# Side-chain replacements in a minibinder against dynein light chain roadblock

Target, dynein light chain roadblock: MAEVEETLKRIQSQKGVQGIIVVNSEGIPIKSTMDNTTTIQYAGLMHSFIMKARSTVRDIDPQNDLTFLRIRSKKNEIMVAPDKDYFLIVIQNPTE

Starting binder: KKRYQPKPRRKLTEAERAEVAARNARLSRIMKAEFKDPLEKLFGISVDDLEMEFFYSEDEFDEEEERQHDYMMDAIVELKQ

Structure prediction before any mutation:
């Protein structure tokens, strides 16, 4: 856990990063650099979103796996990386 | 201490890239339909104005996408230790 805080600080220090949320496999945020209200909103929706996306990818091609997704708007960009035990959510300024 | 080791990604043909784009559009349509209301509430815009990209393990990433993916995976590897 102590090294996780160093890793989160490293990512948060990158240009344009607004926030980082670590979510467990059940959708519960376990670490966040954002306020509690924002953390809960992003964690719940993104967990449901990426679980469905992973399921859909596996239905189409069981030999493939979703490794990364990105949702972009004019205001911000959300990146989610799934894992068996955790999901990492990064909120940042739009790249381009 | 274990760090994420990026795996090499082969260069895709134009036909393979077209197939990837078609799969991305199909998945984006499915996900926008299923999560329309909560996505619109979170982003404050129509889902039609959201750009979604889904990256599979075999996809070709540009330089920024690879960097983003690498640091996110590195953080996940750290969490599992």
């Amino acid at each position: 856990m102590a090294e996780v805080e160093e890793t989160l600080k490293r990512i948060q220090s990158q240009k344009g990063v607004q926030g980082i949320i670590v979510v467990n496999s059940e959708g519960i945020p376990i670490k966040s650099t954002m306020d509690n209200t924002t953390t809960i909103q992003y964690a719940g929706l993104m967990h449901s979103f990426i679980m469905k996306a992973r399921s859909t990818v596996r239905d189409i091609d069981p030999q493939n796996d979703l490794t990364f997704l990105r949702i972009r708007s004019k205001k911000n960009e959300i990146m989610v990386a799934p894992d068996k035990d955790y999901f990492l959510i990064v909120i940042q300024n739009p790249t381009e | 201490k274990k760090r994420y080791q990026p795996k090499p990604r082969r260069k895709l043909t134009e036909a393979e890239r077209a197939e990837v784009a078609a799969r991305n559009a199909r998945l984006s349509r499915i996900m926008k339909a299923e999560f329309k209301d909560p996505l619109e509430k979170l982003f404050g815009i129509s889902v039609d104005d959201l750009e979604m990209e889904f990256f599979y393990s075999e996809d070709e990433f540009d330089e920024e996408e690879e960097r983003q993916h690498d640091y996110m995976m590195d953080a996940i590897v750290e969490l599992k230790q």

Nothing was measured in a laboratory: every structure and outcome here was a computed prediction.

## 1. E34Q/D49E

In the starting binder, Glu34 of helix 1 formed a salt bridge with target Lys52, while loop residue Asp49 only grazed target Arg72. The predicted outcome of E34Q/D49E for target engagement was no real change, so the start remained the current lead. Gln34 still rested against Lys52, suggesting that the charge pairing was dispensable, and Glu49 stayed peripheral.

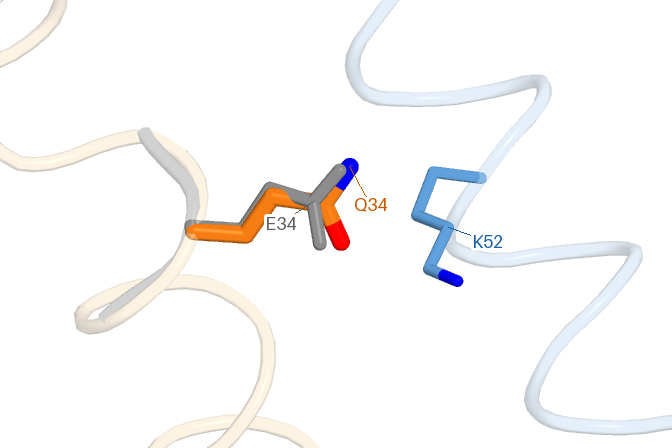
E34Q beside target Lys52, with the old side chain gray, the new one orange and the target residue blue. The close-ups each come from a single predicted structure, whose polar contacts are dashed; the text counts only contacts that most of the models share.

## 2. E34G/E51K

This mutant removed the side chain facing target Lys52 and reversed the charge of Glu51, a strand residue paired with the backbone of target Arg72. For predicted binding, E34G/E51K was inconsequential and was not kept. Gly34 lost its contact, but Lys51 retained the backbone hydrogen bond. A new salt bridge from binder Glu53 to Arg72 may have offset the repulsion from Lys51.

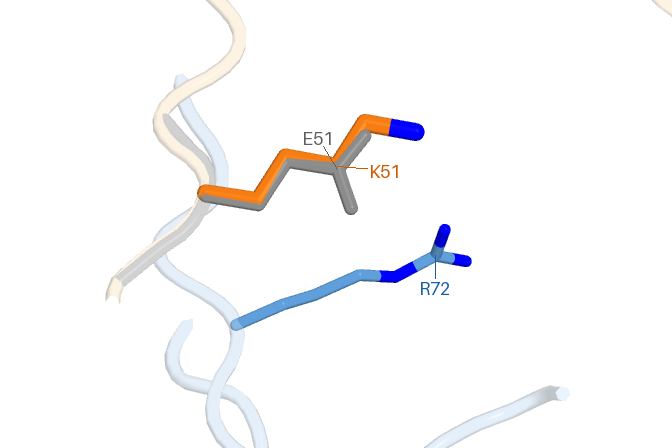
E51K beside target Arg72.

## 3. K1S

The binder's N-terminal Lys1 formed a salt bridge with target Glu3. K1S was predicted to make the design bind no differently and was set aside. Ser1 made no lasting contact, perhaps at little cost because ion pairs at mobile chain ends are often weak.

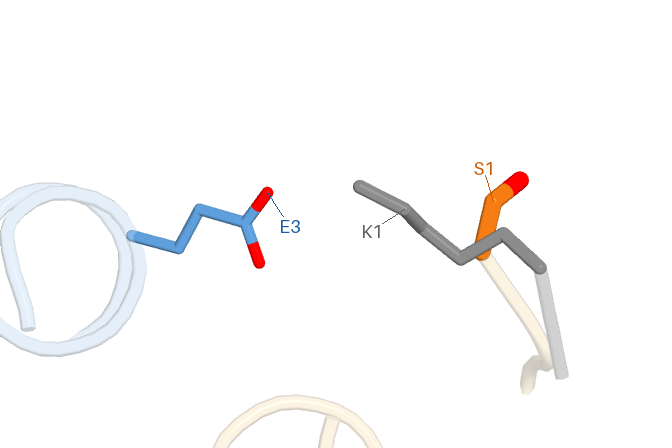
K1S near target Glu3.

## 4. E78D

Glu78, in binder helix 2, lay against the like-charged target Glu3. E78D was likely a wash for modelled binding and was dropped. The shorter Asp78 left Glu3 and hydrogen-bonded to target Thr7, an apparently favorable exchange that brought no clear benefit.

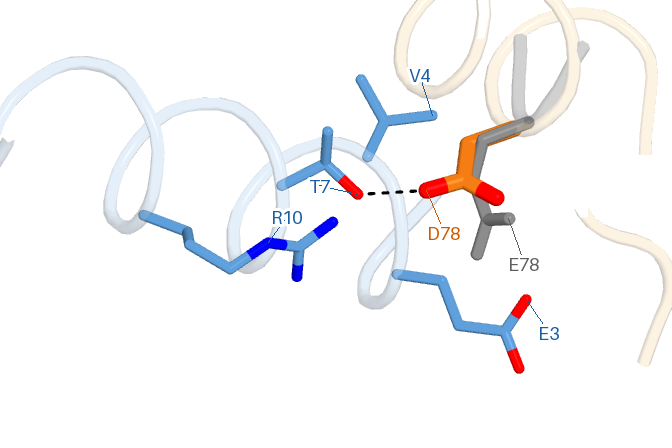
E78D with target Glu3, Val4, Thr7 and Arg10.

## 5. M31L/K80R

Met31 in helix 1 nestled against target Phe49, Lys52 and Ala53, while Lys80 in helix 2 touched target Asp83 and Tyr86. Against the current lead, the computed binding outcome for M31L/K80R was a wash, and neither replacement was retained. Leu31 reached the same three residues and Arg80 preserved a salt bridge to Asp83, so the essential chemistry probably survived.

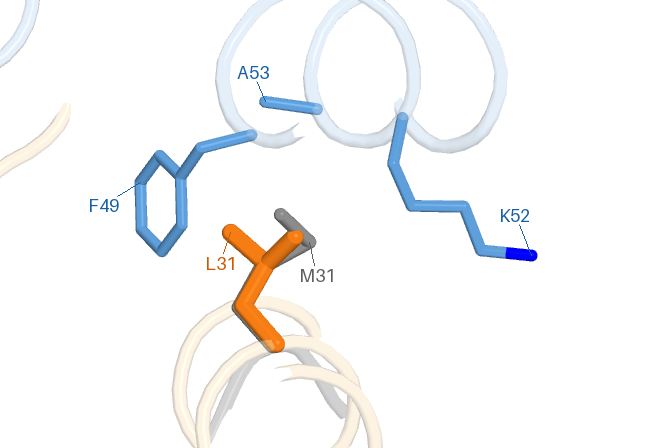
M31L with target Phe49, Lys52 and Ala53.

## 6. L39V/R67E

Leu39 in helix 1 contacted target Phe49, and Arg67 in helix 2 hydrogen-bonded to target Gln14. Predicted affinity following L39V/R67E turned out essentially unchanged, leaving the current lead in place. Val39 shifted to target Leu45, while Glu67 had no steady partner. One hydrophobic contact apparently substituted for another, and the hydrogen bond seemed expendable.

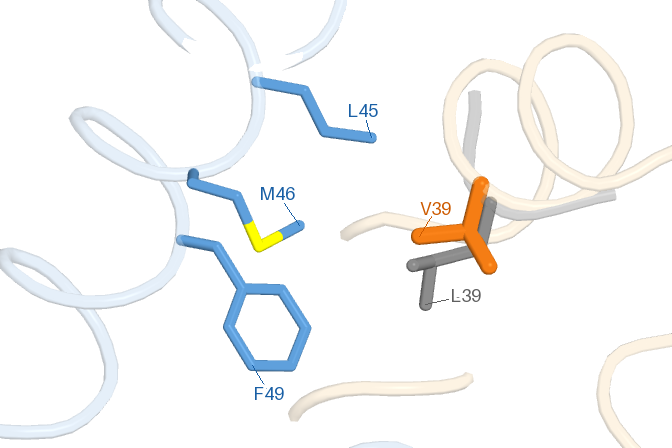
L39V with target Leu45, Met46 and Phe49.

## 7. F35P/F54Y

Phe35 in helix 1 covered target Leu45, Ser48, Phe49 and Lys52. From the binder's strand, Phe54 met target Phe49, Leu66 and Leu69. The predicted outcome of F35P/F54Y for target engagement was a large loss, and the mutant was discarded.

It could not be placed reliably on the target, so its contacts were unknown. Proline may have disrupted the helix, or the tyrosine hydroxyl may have been costly to bury, but the two effects could not be separated.

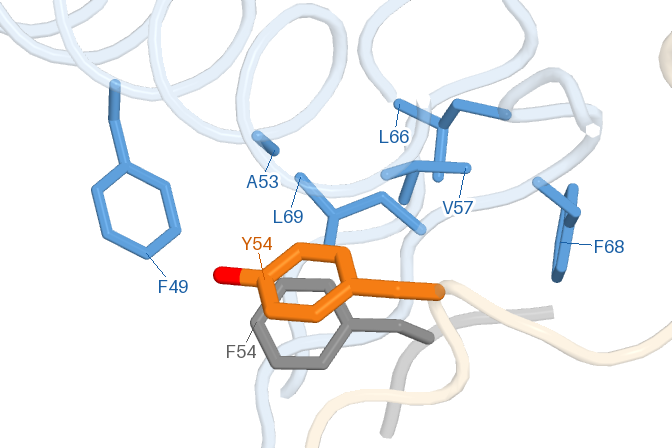
F54Y with target residues including Phe49, Leu66 and Leu69.

## 8. L50F

Binder loop residue Leu50 leaned on target Ile71 and Ser73. For modelled binding, L50F made little difference and was not adopted. Phe50 kept both partners while binder Phe43 lost them and met target Tyr42, suggesting that the larger ring merely redistributed the packing.

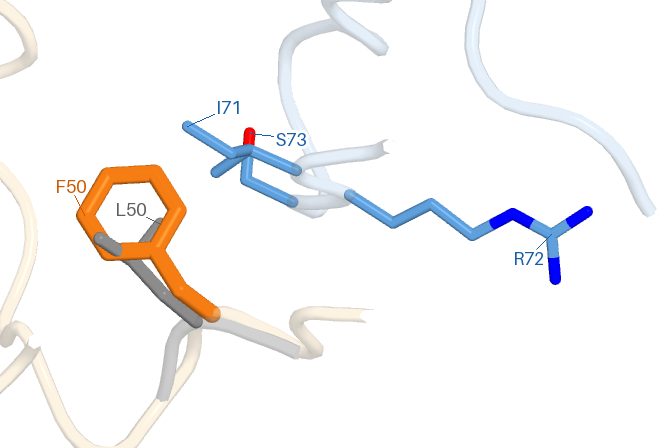
L50F with target Ile71, Arg72 and Ser73.

## 9. R26L/E78G

Arg26 in helix 1 touched target Ile60, and Glu78 in helix 2 sat against target Glu3. R26L/E78G was expected to leave the design binding much as before, so the current lead stood. Both new residues only skimmed the target, implying that neither original contact contributed much.

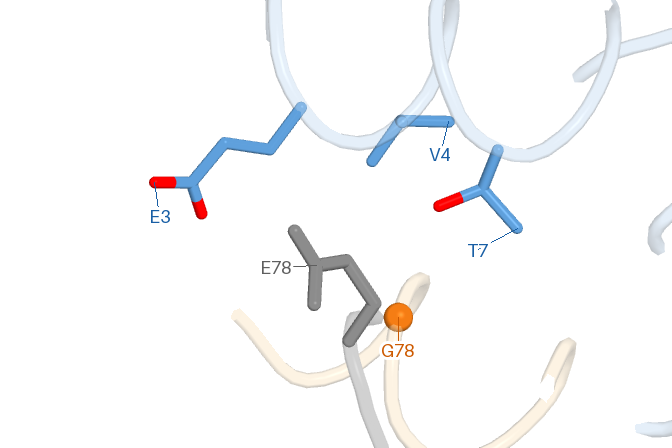
E78G with target Glu3, Val4 and Thr7.

## 10. I45V/Y71L

Binder loop residue Ile45 contacted target Ser73, while Tyr71 in helix 2 lay against target Ile11 and Gln14. By prediction, I45V/Y71L was likely a large improvement, and it became the current lead.

Val45 scarcely reached Ser73, Leu71 retained only Ile11, and binder Ser57 lost its hydrogen bonds to target Asn64 and Asp65. These contacts did not explain the gain. Leucine may have fitted the hydrophobic surface at Ile11 better than a bulky phenol, but neither replacement was tested alone.

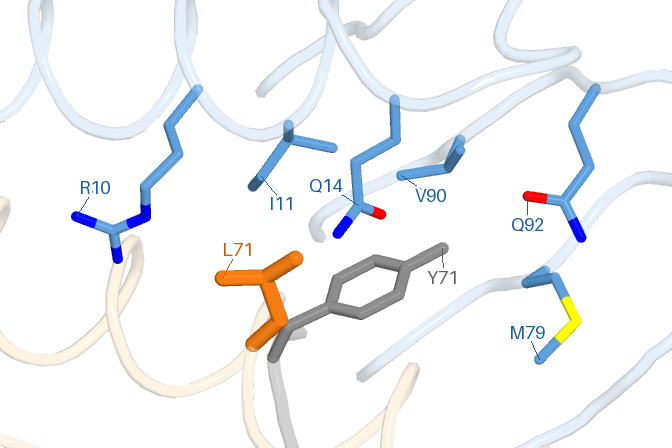
Y71L with target residues including Ile11, Gln14 and Met79.

## 11. R3A

Arg3, in the binder's N-terminal loop, sat near the positive charge of target Arg10. Compared with the current lead, the predicted binding outcome for R3A was a wash, and it was not carried forward. Ala3 made no stable contact, and any repulsion it relieved had probably been weak and screened by solvent.

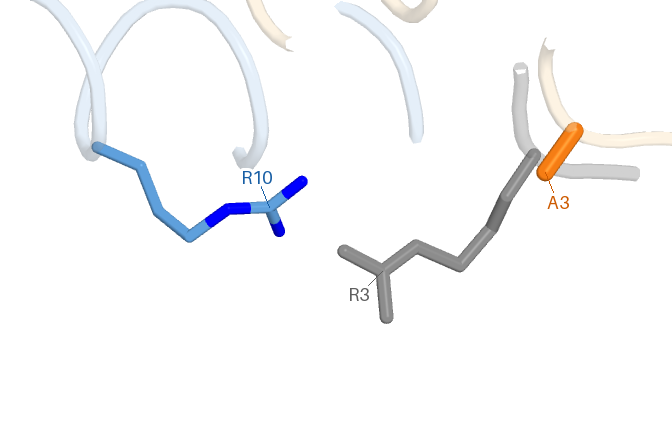
R3A near target Arg10.

## 12. L42Y

Binder Leu42, in helix 1, rested on target Tyr42 and Leu45. Computed affinity following L42Y turned out about the same, and leucine was kept. The new tyrosine held on to Leu45 alone, suggesting that this site accepted a ring without rewarding it.

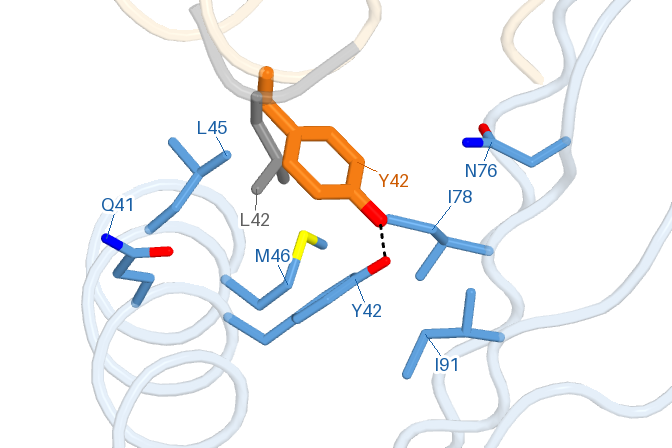
Binder L42Y with target residues including Gln41, Tyr42 and Leu45.

## 13. F35V

This replacement shrank Phe35, the helix 1 residue spanning target Leu45, Ser48, Phe49 and Lys52. The modelled outcome of F35V for target engagement was a loss, so phenylalanine stayed.

Val35 reached only Phe49 and Lys52, and binder Pro38 lost contact with Leu45. Valine probably covered too little of the target helix, and its branched shape is also less suited to a helical backbone.

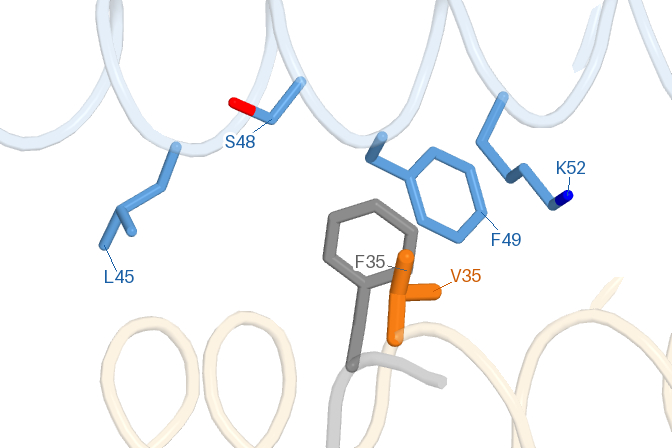
F35V with target Leu45, Ser48, Phe49 and Lys52.

## 14. M31K

Met31 in helix 1 occupied the patch formed by target Phe49, Lys52 and Ala53. For predicted binding, M31K was harmful and was rejected.

Lys31 kept those neighbors and added a hydrogen bond to target Thr56, which binder Ile30 no longer touched. Since leucine had been tolerated here, the likely cost was placing a positive charge on a largely nonpolar patch beside Lys52.

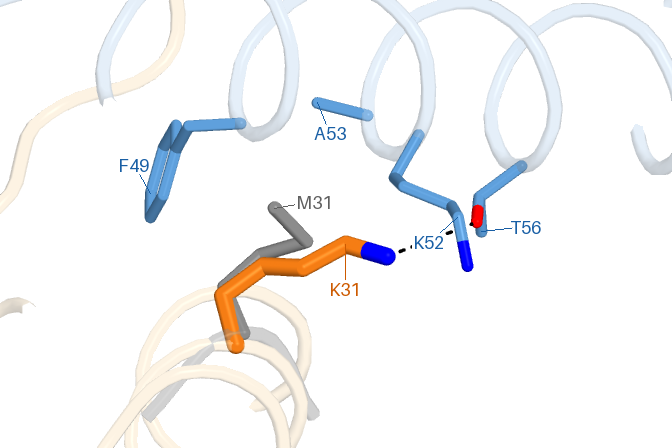
M31K with target Phe49, Lys52, Ala53 and Thr56.

## 15. E53W

Glu53, on the binder's strand, held target Arg70 through a backbone hydrogen bond and a salt bridge. E53W was predicted to make the design bind better and joined the current lead.

Trp53 preserved the backbone bond and lay against target Arg70 and Arg72, while binder Asp62 gained a salt bridge to Arg70. A broad indole ring suits arginine's flat, charged head and its aliphatic stem, so the mutant probably gained packing while Arg70 kept acidic partners.

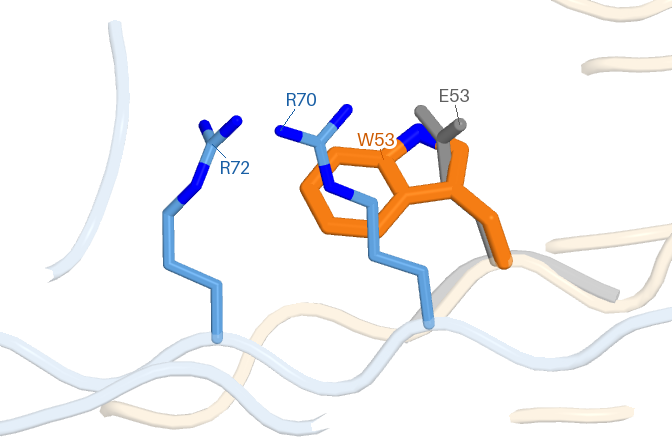
E53W with target Arg70 and Arg72.

## 16. L42I

In the current lead, Leu42 of helix 1 contacted target Gln41, Tyr42 and Leu45. L42I was likely a wash for computed binding and was left out. Ile42 kept all three partners, consistent with a site tolerant of different hydrophobic shapes.

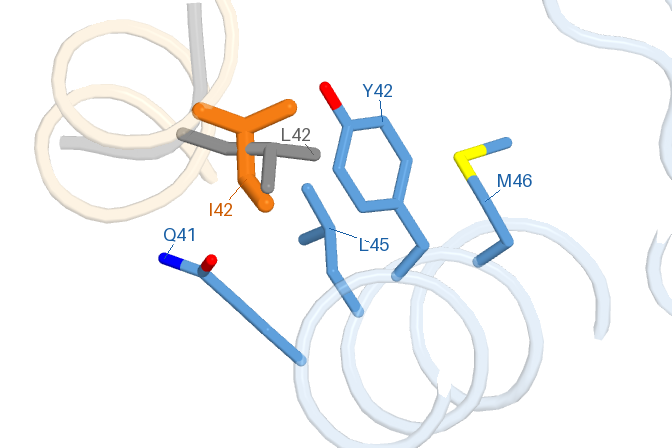
Binder L42I with target Gln41, Tyr42, Leu45 and Met46.

## The final design and what the target wants

The best design carried I45V/E53W/Y71L and was predicted to bind far better than the start.

Final binder: KKRYQPKPRRKLTEAERAEVAARNARLSRIMKAEFKDPLEKLFGVSVDDLEMWFFYSEDEFDEEEERQHDLMMDAIVELKQ

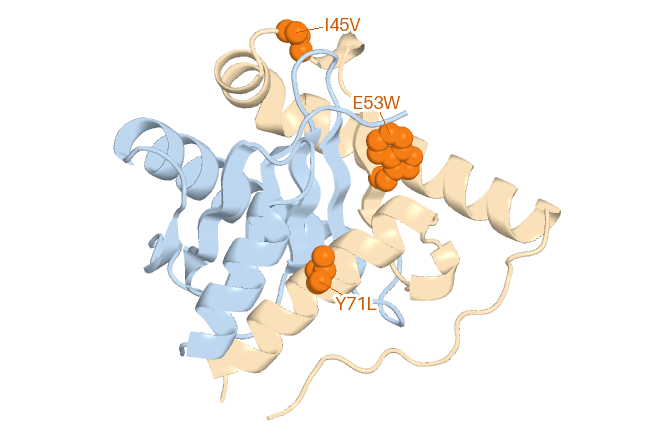
The final complex, with the target pale blue, the binder pale orange and the side chains that differ from the start as orange spheres.

The predictions favored hydrophobic coverage of the target helix around Phe49. On the binder, this meant a large side chain such as phenylalanine at position 35 and a nonpolar one, methionine or leucine, at 31, with Phe54 reaching the same patch from the strand. That strand paired with the target's backbone through binder positions 51, 53 and 55, and tryptophan was preferred to glutamate at 53, facing target Arg70 and Arg72.

In helix 2, binder Met72 and Ile76 lay on the sheet around target Ala81 and Leu88, though neither was varied. Binder Leu71 and Val45 were favored as a pair. Binder position 42 accepted leucine, isoleucine or tyrosine, and changing the charges at 1, 3, 34, 67 and 78 mattered little.

The predictions argued against a small side chain at binder position 35, a positive charge at 31, and the combination of proline at 35 with tyrosine at 54.